# Reshaping a nanobody against a mycobacterial DUF3303 protein

The starting design is a 113-residue nanobody that sits against a helix and neighbouring loops of its target, a DUF3303 domain-containing protein from Mycobacterium.

The target sequence, possibly one domain of the protein: MTKSAQALVCFLVEWYQGGPIGLSADDAAVHLLRAASASERLGEPVDLVLVLTMPADSTLFAVFTSADVEAVIHACQRAGWPADRITADVQPWLPAGNPCDGAAVR

The starting nanobody: QVQLVESGGGLVQPGRSLRLSCAASGYTISDELMAWYRQAPGKQRELVASIFTSGGTYYADSVKGRFTISRDNGKNTVYLQMNSLKPEDTAVYYCNVLLEDYWGQGTQVTVSS

Predicted structure:
Amino acid sequence: MTKSAQALVCFLVEWYQGGPIGLSADDAAVHLLRAASASERLGEPVDLVLVLTMPADSTLFAVFTSADVEAVIHACQRAGWPADRITADVQPWLPAGNPCDGAAVR
Amino acid sequence: QVQLVESGGGLVQPGRSLRLSCAASGYTISDELMAWYRQAPGKQRELVASIFTSGGTYYADSVKGRFTISRDNGKNTVYLQMNSLKPEDTAVYYCNVLLEDYWGQGTQVTVSS
């Protein structure tokens, strides 16, 4: 049975405790990008959109796009960072020329 | 061909220490996200520790405070210092580039009375 195409949805993933807490935003992002690459190789594509670290609150956020929340759950599990909460269908908005990230969307 | 050779495993009593080494050939580890994994019999391989190019480190909760990952770029080698070993640390230990699919033979660590 050929898989039907599904629309991509943004998922907010939150971590409150455990291993990823205390990492810099850059290190967390590199780790999650590796997890996304691993998921793509396994036929469960996810793409990382952004990472926010909140060191004062011991919290990490990430936004992924994917066709399926299960792909996001599995990517986080493979990363060794099972998600504490996932919220589907979030809608991130970033102004052009954001000073926290000068890169255009690609 | 990239090769990663793990060594330093052995049989030790609980509470003792071991230092594992991972020597790389065929590439330079200073540019890579290096990690240690372990696999106990009948279980899935799990991430134990990572060292980022920034020098930042990550540890699984089960080993945090007891294990220390480090690297010596001059020797092209990654280390895992394992202190206060427990029987549940018994596993084959592998090093790898984080979330990549190159696996060597690993080195056996057995913690037993």
């Amino acid at each position: 049975m050929t898989k039907s195409a599904q629309a991509l949805v943004c998922f907010l993933v939150e971590w409150y405790q455990g291993g990823p807490i205390g990492l810099s935003a850059d290190d967390a992002a590199v780790h999650l990008l590796r997890a996304a690459s691993a998921s793509e190789r396994l036929g469960e594509p996810v793409d990382l959109v952004l990472v926010l670290t909140m060191p004062a609150d011991s919290t990490l956020f990430a936004v992924f796009t994917s066709a399926d929340v299960e792909a996001v759950i599995h990517a986080c599990q493979r990363a060794g960072w099972p998600a504490d909460r996932i919220t589907a269908d979030v809608q991130p908005w970033l102004p052009a020329g954001n000073p926290c990230d000068g890169a255009a969307v690609r | 061909q990239v090769q990663l050779v793990e060594s330093g495993g052995g049989l030790v009593q609980p509470g003792r220490s071991l230092r594992l080494s991972c020597a790389a050939s065929g590439y330079t580890i200073s540019d890579e996200l290096m990690a240690w994994y372990r696999q106990a019999p009948g279980k899935q391989r799990e991430l134990v520790a990572s060292i980022f190019t920034s020098g930042g480190t990550y540890y699984a909760d089960s080993v945090k405070g007891r294990f220390t990952i480090s690297r010596d770029n001059g020797k092209n080698t990654v280390y895992l210092q394992m202190n206060s070993l427990k029987p549940e640390d018994t596993a084959v230990y592998y090093c790898n580039v984080l979330l990549e699919d190159y696996w060597g033979q690993g080195t056996q660590v057995t913690v037993s009375s």

Numbering is sequential along each chain, with no antibody scheme applied. In the binder's CDR1 loop, E32 forms a salt bridge with target R34, and L33 rests against target V30 and R34. CDR2 contributes F52, S54 and Y58, CDR3 adds L98 and L99, and framework residue D61 touches target G18.

All structures and binding outcomes here are computed, not measured. Each trial makes one or two swaps in the best design so far, called the reference.

## Trial 1: F52M and L98Y

With F52M in CDR2 and L98Y in CDR3, predicted binding is weaker. In the reference, F52 lies against target L23, D27 and H31, and L98 also meets H31. The variant cannot be placed reliably, so either swap could be responsible.

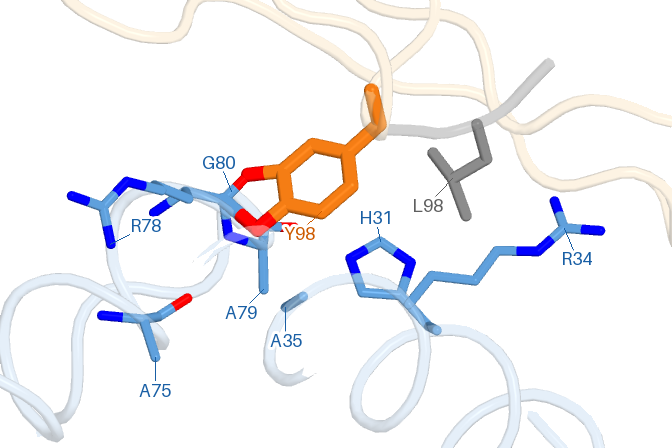
L98Y near target H31, R34 and A79, with the old side chain gray, the new one orange and target residues blue. Only one of the repeated predictions is pictured each time, with dashes for its possible hydrogen bonds; a bond that most other predictions lack is treated as absent in the text.

## Trial 2: L33I and S54T

Pairing L33I in CDR1 with S54T in CDR2 leaves predicted affinity about the same. Isoleucine covers target V30 and R34 as leucine does. Threonine keeps serine's hydrogen bond to target D27 and adds some packing there, but the pair brings no net gain and is not kept.

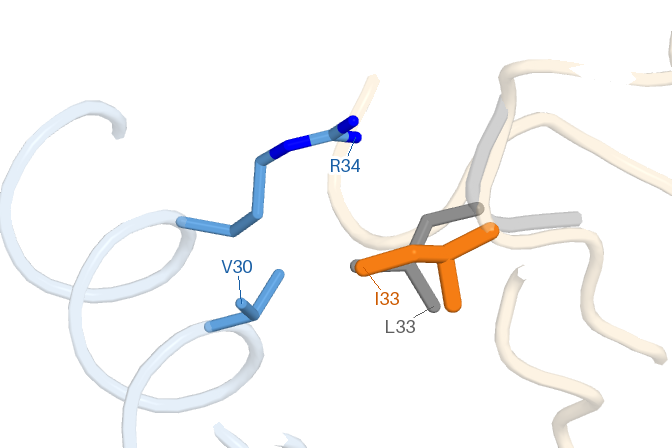
L33I beside target V30 and R34.

## Trial 3: L33F

The CDR1 swap L33F is inferior by the score. Leucine fits against target V30 and R34, whereas the phenylalanine variant has no dependable pose. A rigid ring may be too bulky for this spot on the helix.

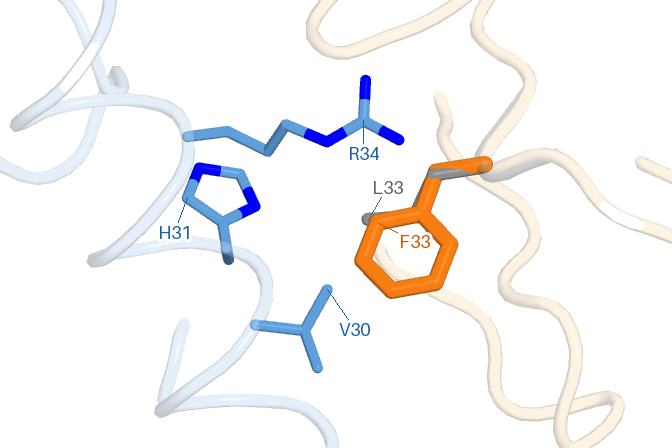
L33F laid onto the earlier design's pose, with target V30, H31 and R34.

## Trial 4: Y58R and E100Y

Predicted affinity decreases with Y58R in CDR2 and E100Y in CDR3. Y58 leans on target G19 and W81, while E100 only grazes target R34 and R41. The new contacts are uncertain. Losing the ring at 58 is a plausible cost, though the two swaps cannot be separated.

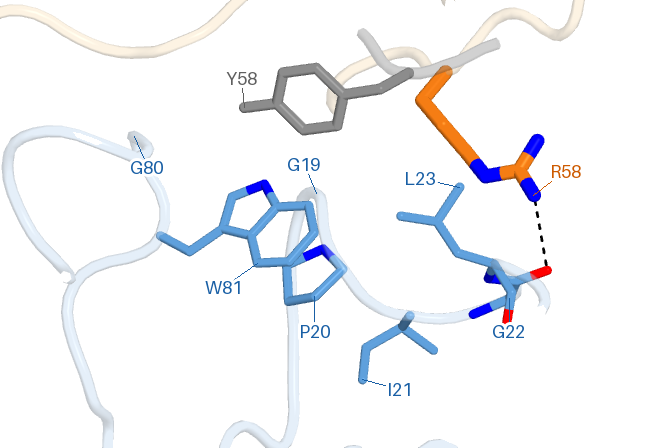
Y58R near target G19, L23 and W81.

## Trial 5: G56T and Y58K

Two CDR2 swaps, G56T and Y58K, make predicted binding weaker. G56 hardly reaches target D27, and no trustworthy pose emerges for the variant. Lysine may be a poor substitute for a ring against target G19 and W81, or threonine may restrict a loop that relies on glycine's flexibility.

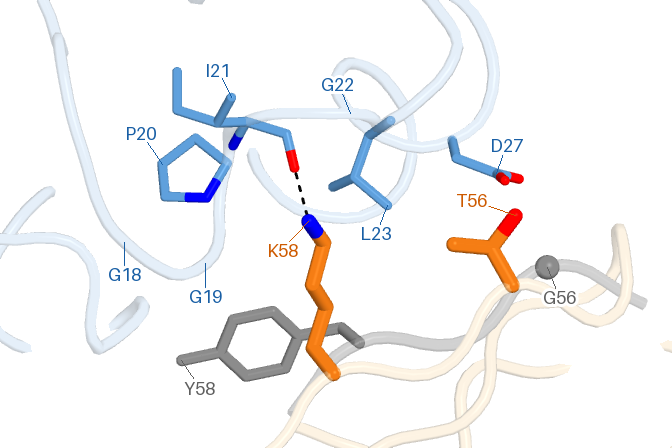
Y58K and G56T with target G19, L23 and D27.

## Trial 6: L33M

L33M makes little difference by the score, so the reference stands. Methionine meets target V30 and R34 just as leucine does. Together with the isoleucine and phenylalanine variants, this suggests that the CDR1 site accepts various medium-sized hydrophobic chains more readily than a ring.

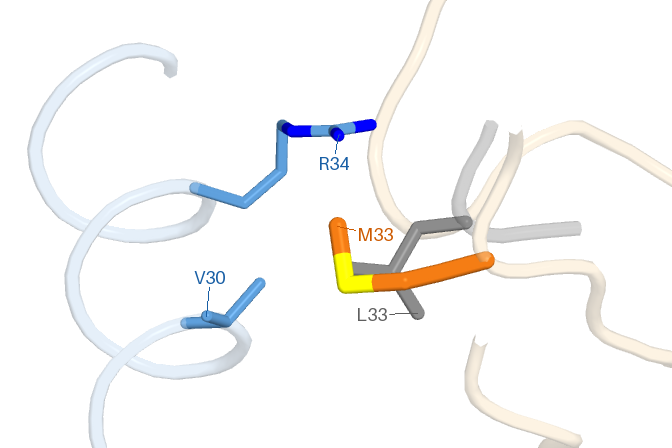
L33M next to target V30 and R34.

## Trial 7: S54I

The modelled interface deteriorates with S54I in CDR2. Serine donates a hydrogen bond to target D27, which isoleucine's side chain cannot do. The variant's placement is unresolved, but a branched hydrocarbon probably makes a poor neighbour for that carboxylate.

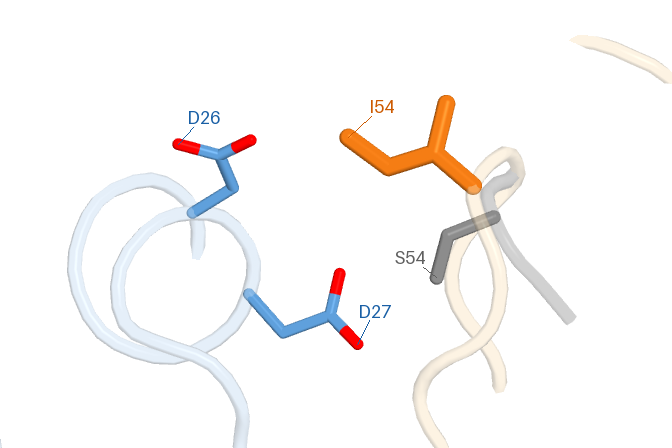
S54I overlaid on the earlier design's pose, beside target D26 and D27.

## Trial 8: L98I

After L98I in CDR3, predicted affinity decreases. Leucine contacts target H31 while its backbone hydrogen-bonds to target R34, and no firm contacts can be assigned to isoleucine. The two are equal in size, so shape is the likely issue: isoleucine branches closer to the backbone.

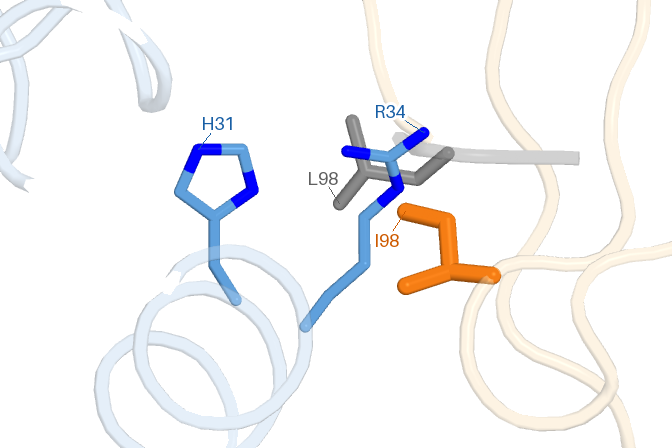
L98I with target H31 and R34.

## Trial 9: Y58W

Predicted binding is stronger with Y58W in CDR2. Tryptophan retains tyrosine's contacts with target G19 and W81, reaches target L23, and forms a hydrogen bond to the G19 backbone. Its broader ring and NH donor appear to suit a patch that mixes hydrophobic side chains with accessible backbone. This variant becomes the reference.

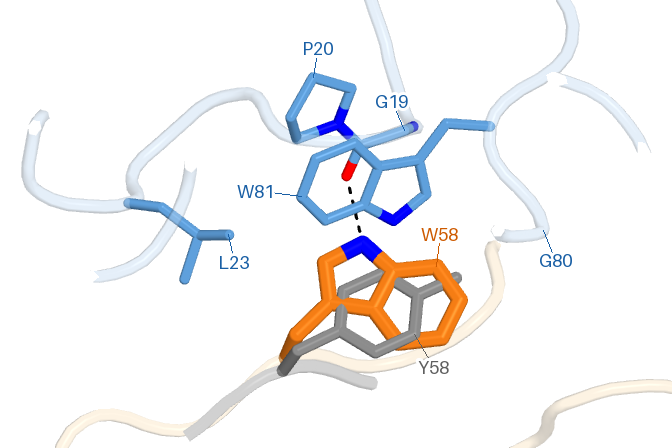
Y58W among target G19, L23 and W81.

## Trial 10: E32L and L98F

Combining E32L in CDR1 with L98F in CDR3 leaves predicted binding essentially unchanged. F98 keeps leucine's interactions and adds packing against target R34 and A79, but L32 gives up the salt bridge to R34 and finds no lasting partner.

Three other reference contacts disappear: binder L33 with target V30, binder L99 with target A79, and a salt bridge from binder E100 to target R41. Gains and losses may cancel, and the pair is not adopted.

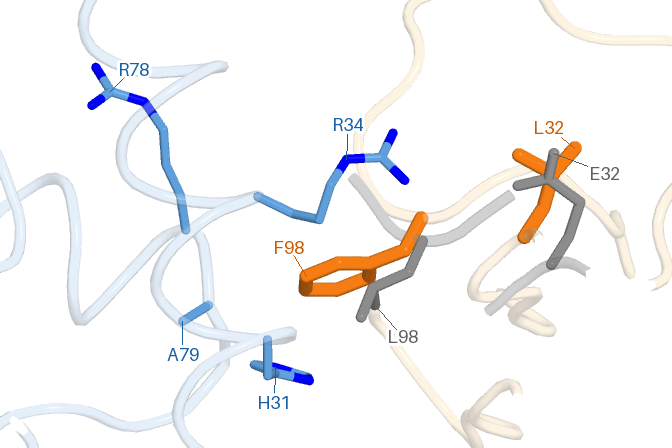
L98F and E32L with target H31, R34, R78 and A79.

## Trial 11: S54T

On its own, S54T is inferior by the score. Threonine could in principle preserve serine's hydrogen bond to target D27, but here its position is uncertain. The same swap was tolerated alongside L33I, before W58 arrived, and the contacts do not explain the difference.

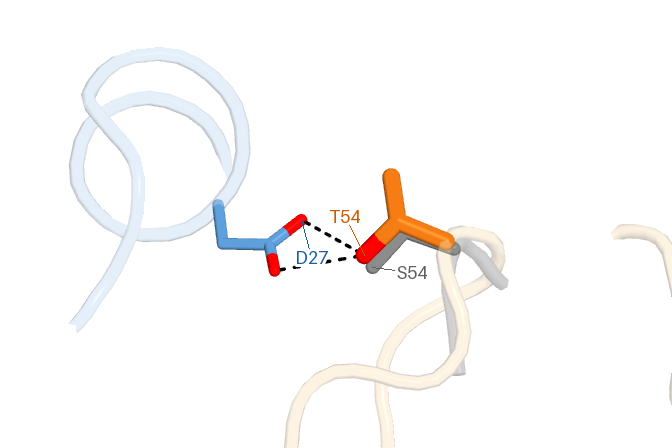
S54T beside target D27.

## Trial 12: L98S

With L98S in CDR3, predicted affinity decreases sharply. The variant yields no reliable pose. Serine still has the backbone that bonds to target R34, but it is small and polar, so it probably cannot replace leucine's packing against target H31.

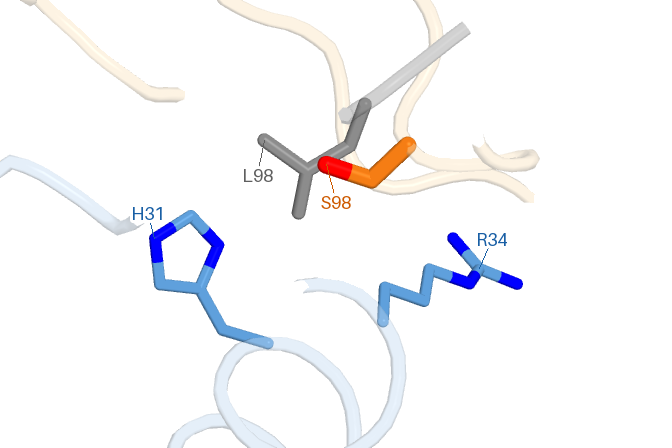
L98S near target H31 and R34.

## Trial 13: F52K

F52K in CDR2 makes predicted binding far weaker. Phenylalanine spreads a flat face across target L23, D27 and H31. Lysine might seem a natural partner for D27, but no convincing arrangement appears, suggesting that charge cannot stand in for the ring.

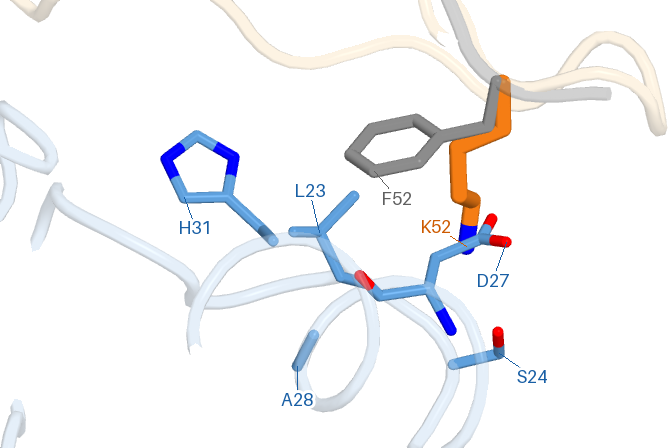
F52K placed on the earlier design's pose, with target L23, D27 and H31.

## Trial 14: F52L

The modelled interface deteriorates badly with F52L. Leucine is hydrophobic too, but smaller and not flat, and its contacts cannot be established. Hydrophobicity alone seems insufficient to span target L23, D27 and H31.

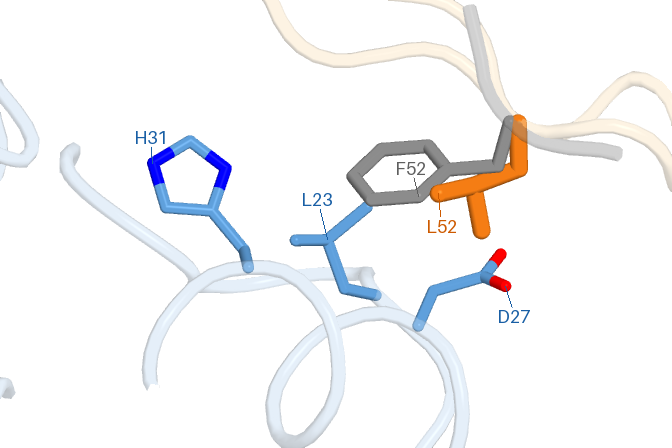
F52L superimposed on the earlier design's pose, near target L23, D27 and H31.

## Trial 15: F52I and L98I

The double swap F52I and L98I is far inferior by the score. Both original side chains touch target H31, and neither replacement can be located with confidence. L98I was already unfavourable alone, and removing the ring at 52 likely adds to the cost.

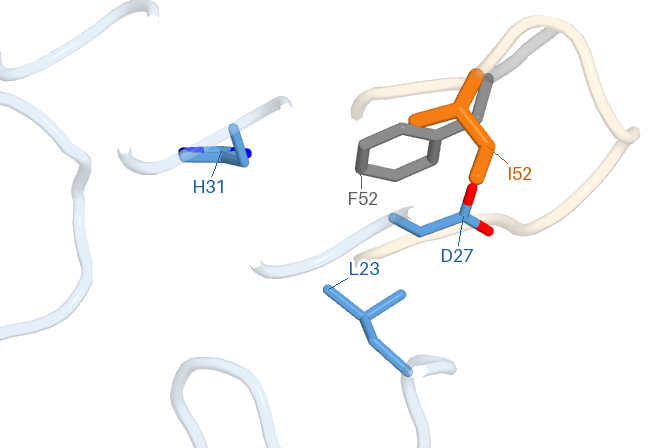
F52I laid over the earlier design's pose, with target L23, D27 and H31.

## Trial 16: L98F and L99M

With the neighbouring CDR3 swaps L98F and L99M, the modelled interface improves. F98 extends its packing from target H31 to R34 and A79, though the backbone hydrogen bond to R34 goes. M99 trades target A79 for A38, keeping contact with R34, A35 and R78 and the backbone hydrogen bond to R41.

Binder L33 loses target V30, and binder E100 loses its salt bridge to target R41. Wider coverage of the helices may outweigh these losses, although neither swap can take the credit alone. Both join W58 in the reference.

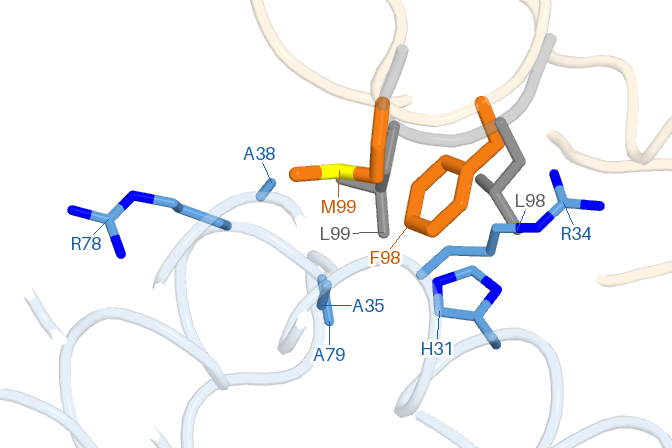
L99M and L98F against target H31, R34, A35, A38, R78 and A79.

## Trial 17: F52Y

Predicted affinity increases with F52Y in CDR2. Tyrosine preserves the ring's contacts with target L23, D27 and H31 and adds a hydrogen bond to H31. The gain probably comes from supplying a polar partner without sacrificing the aromatic face. The swap is kept.

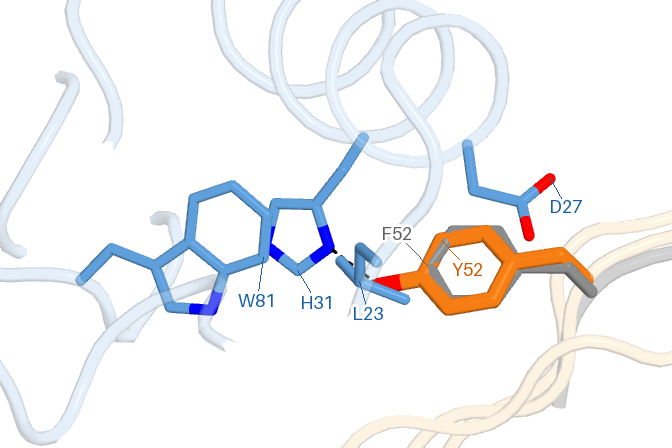
F52Y with target L23, D27, H31 and W81.

## The final design: F52Y, Y58W, L98F and L99M

The best design overall: QVQLVESGGGLVQPGRSLRLSCAASGYTISDELMAWYRQAPGKQRELVASIYTSGGTWYADSVKGRFTISRDNGKNTVYLQMNSLKPEDTAVYYCNVFMEDYWGQGTQVTVSS

Its predicted binding is far stronger than that of the starting nanobody, and the interface is modelled with moderate confidence. In this complex, binder L33 lies against target V30 and H31, and framework residue L47 touches target G80.

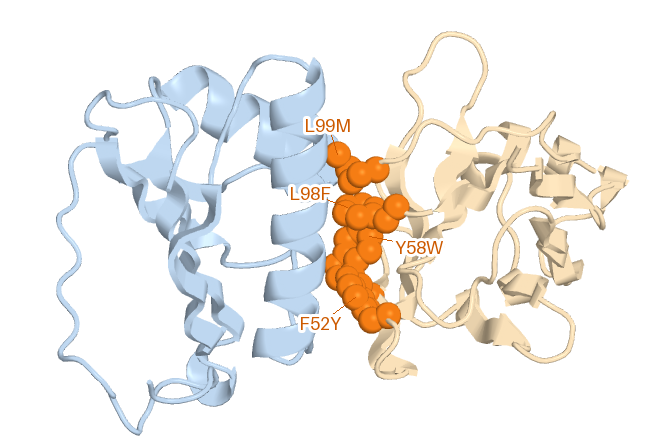
The whole final complex, with the target pale blue, the binder pale orange and the side chains that differ from the start as orange spheres.

## What this target wants from a binder

The predictions favour aromatic side chains that can also hydrogen-bond in CDR2: tyrosine at binder position 52, facing target L23, D27 and H31, and tryptophan at 58, facing target G19, L23 and W81. In CDR3 they favour phenylalanine at 98 paired with methionine at 99, covering the target's helical surface from H31 to A38 and across to R78 and A79.

Around that core, the best model retains serine at binder position 54 for target D27, and a medium-sized hydrophobic chain at 33 for target V30. Glutamate at 32 keeps its salt bridge to target R34, though its contribution is never tested alone.

The predictions argue most strongly against losing the ring at binder position 52 or shrinking 98 to serine. They also disfavour isoleucine at 54 or 98, phenylalanine at 33, and threonine at 54 alongside W58. Positive charge at 58 looks unpromising too, although that evidence comes only from double swaps.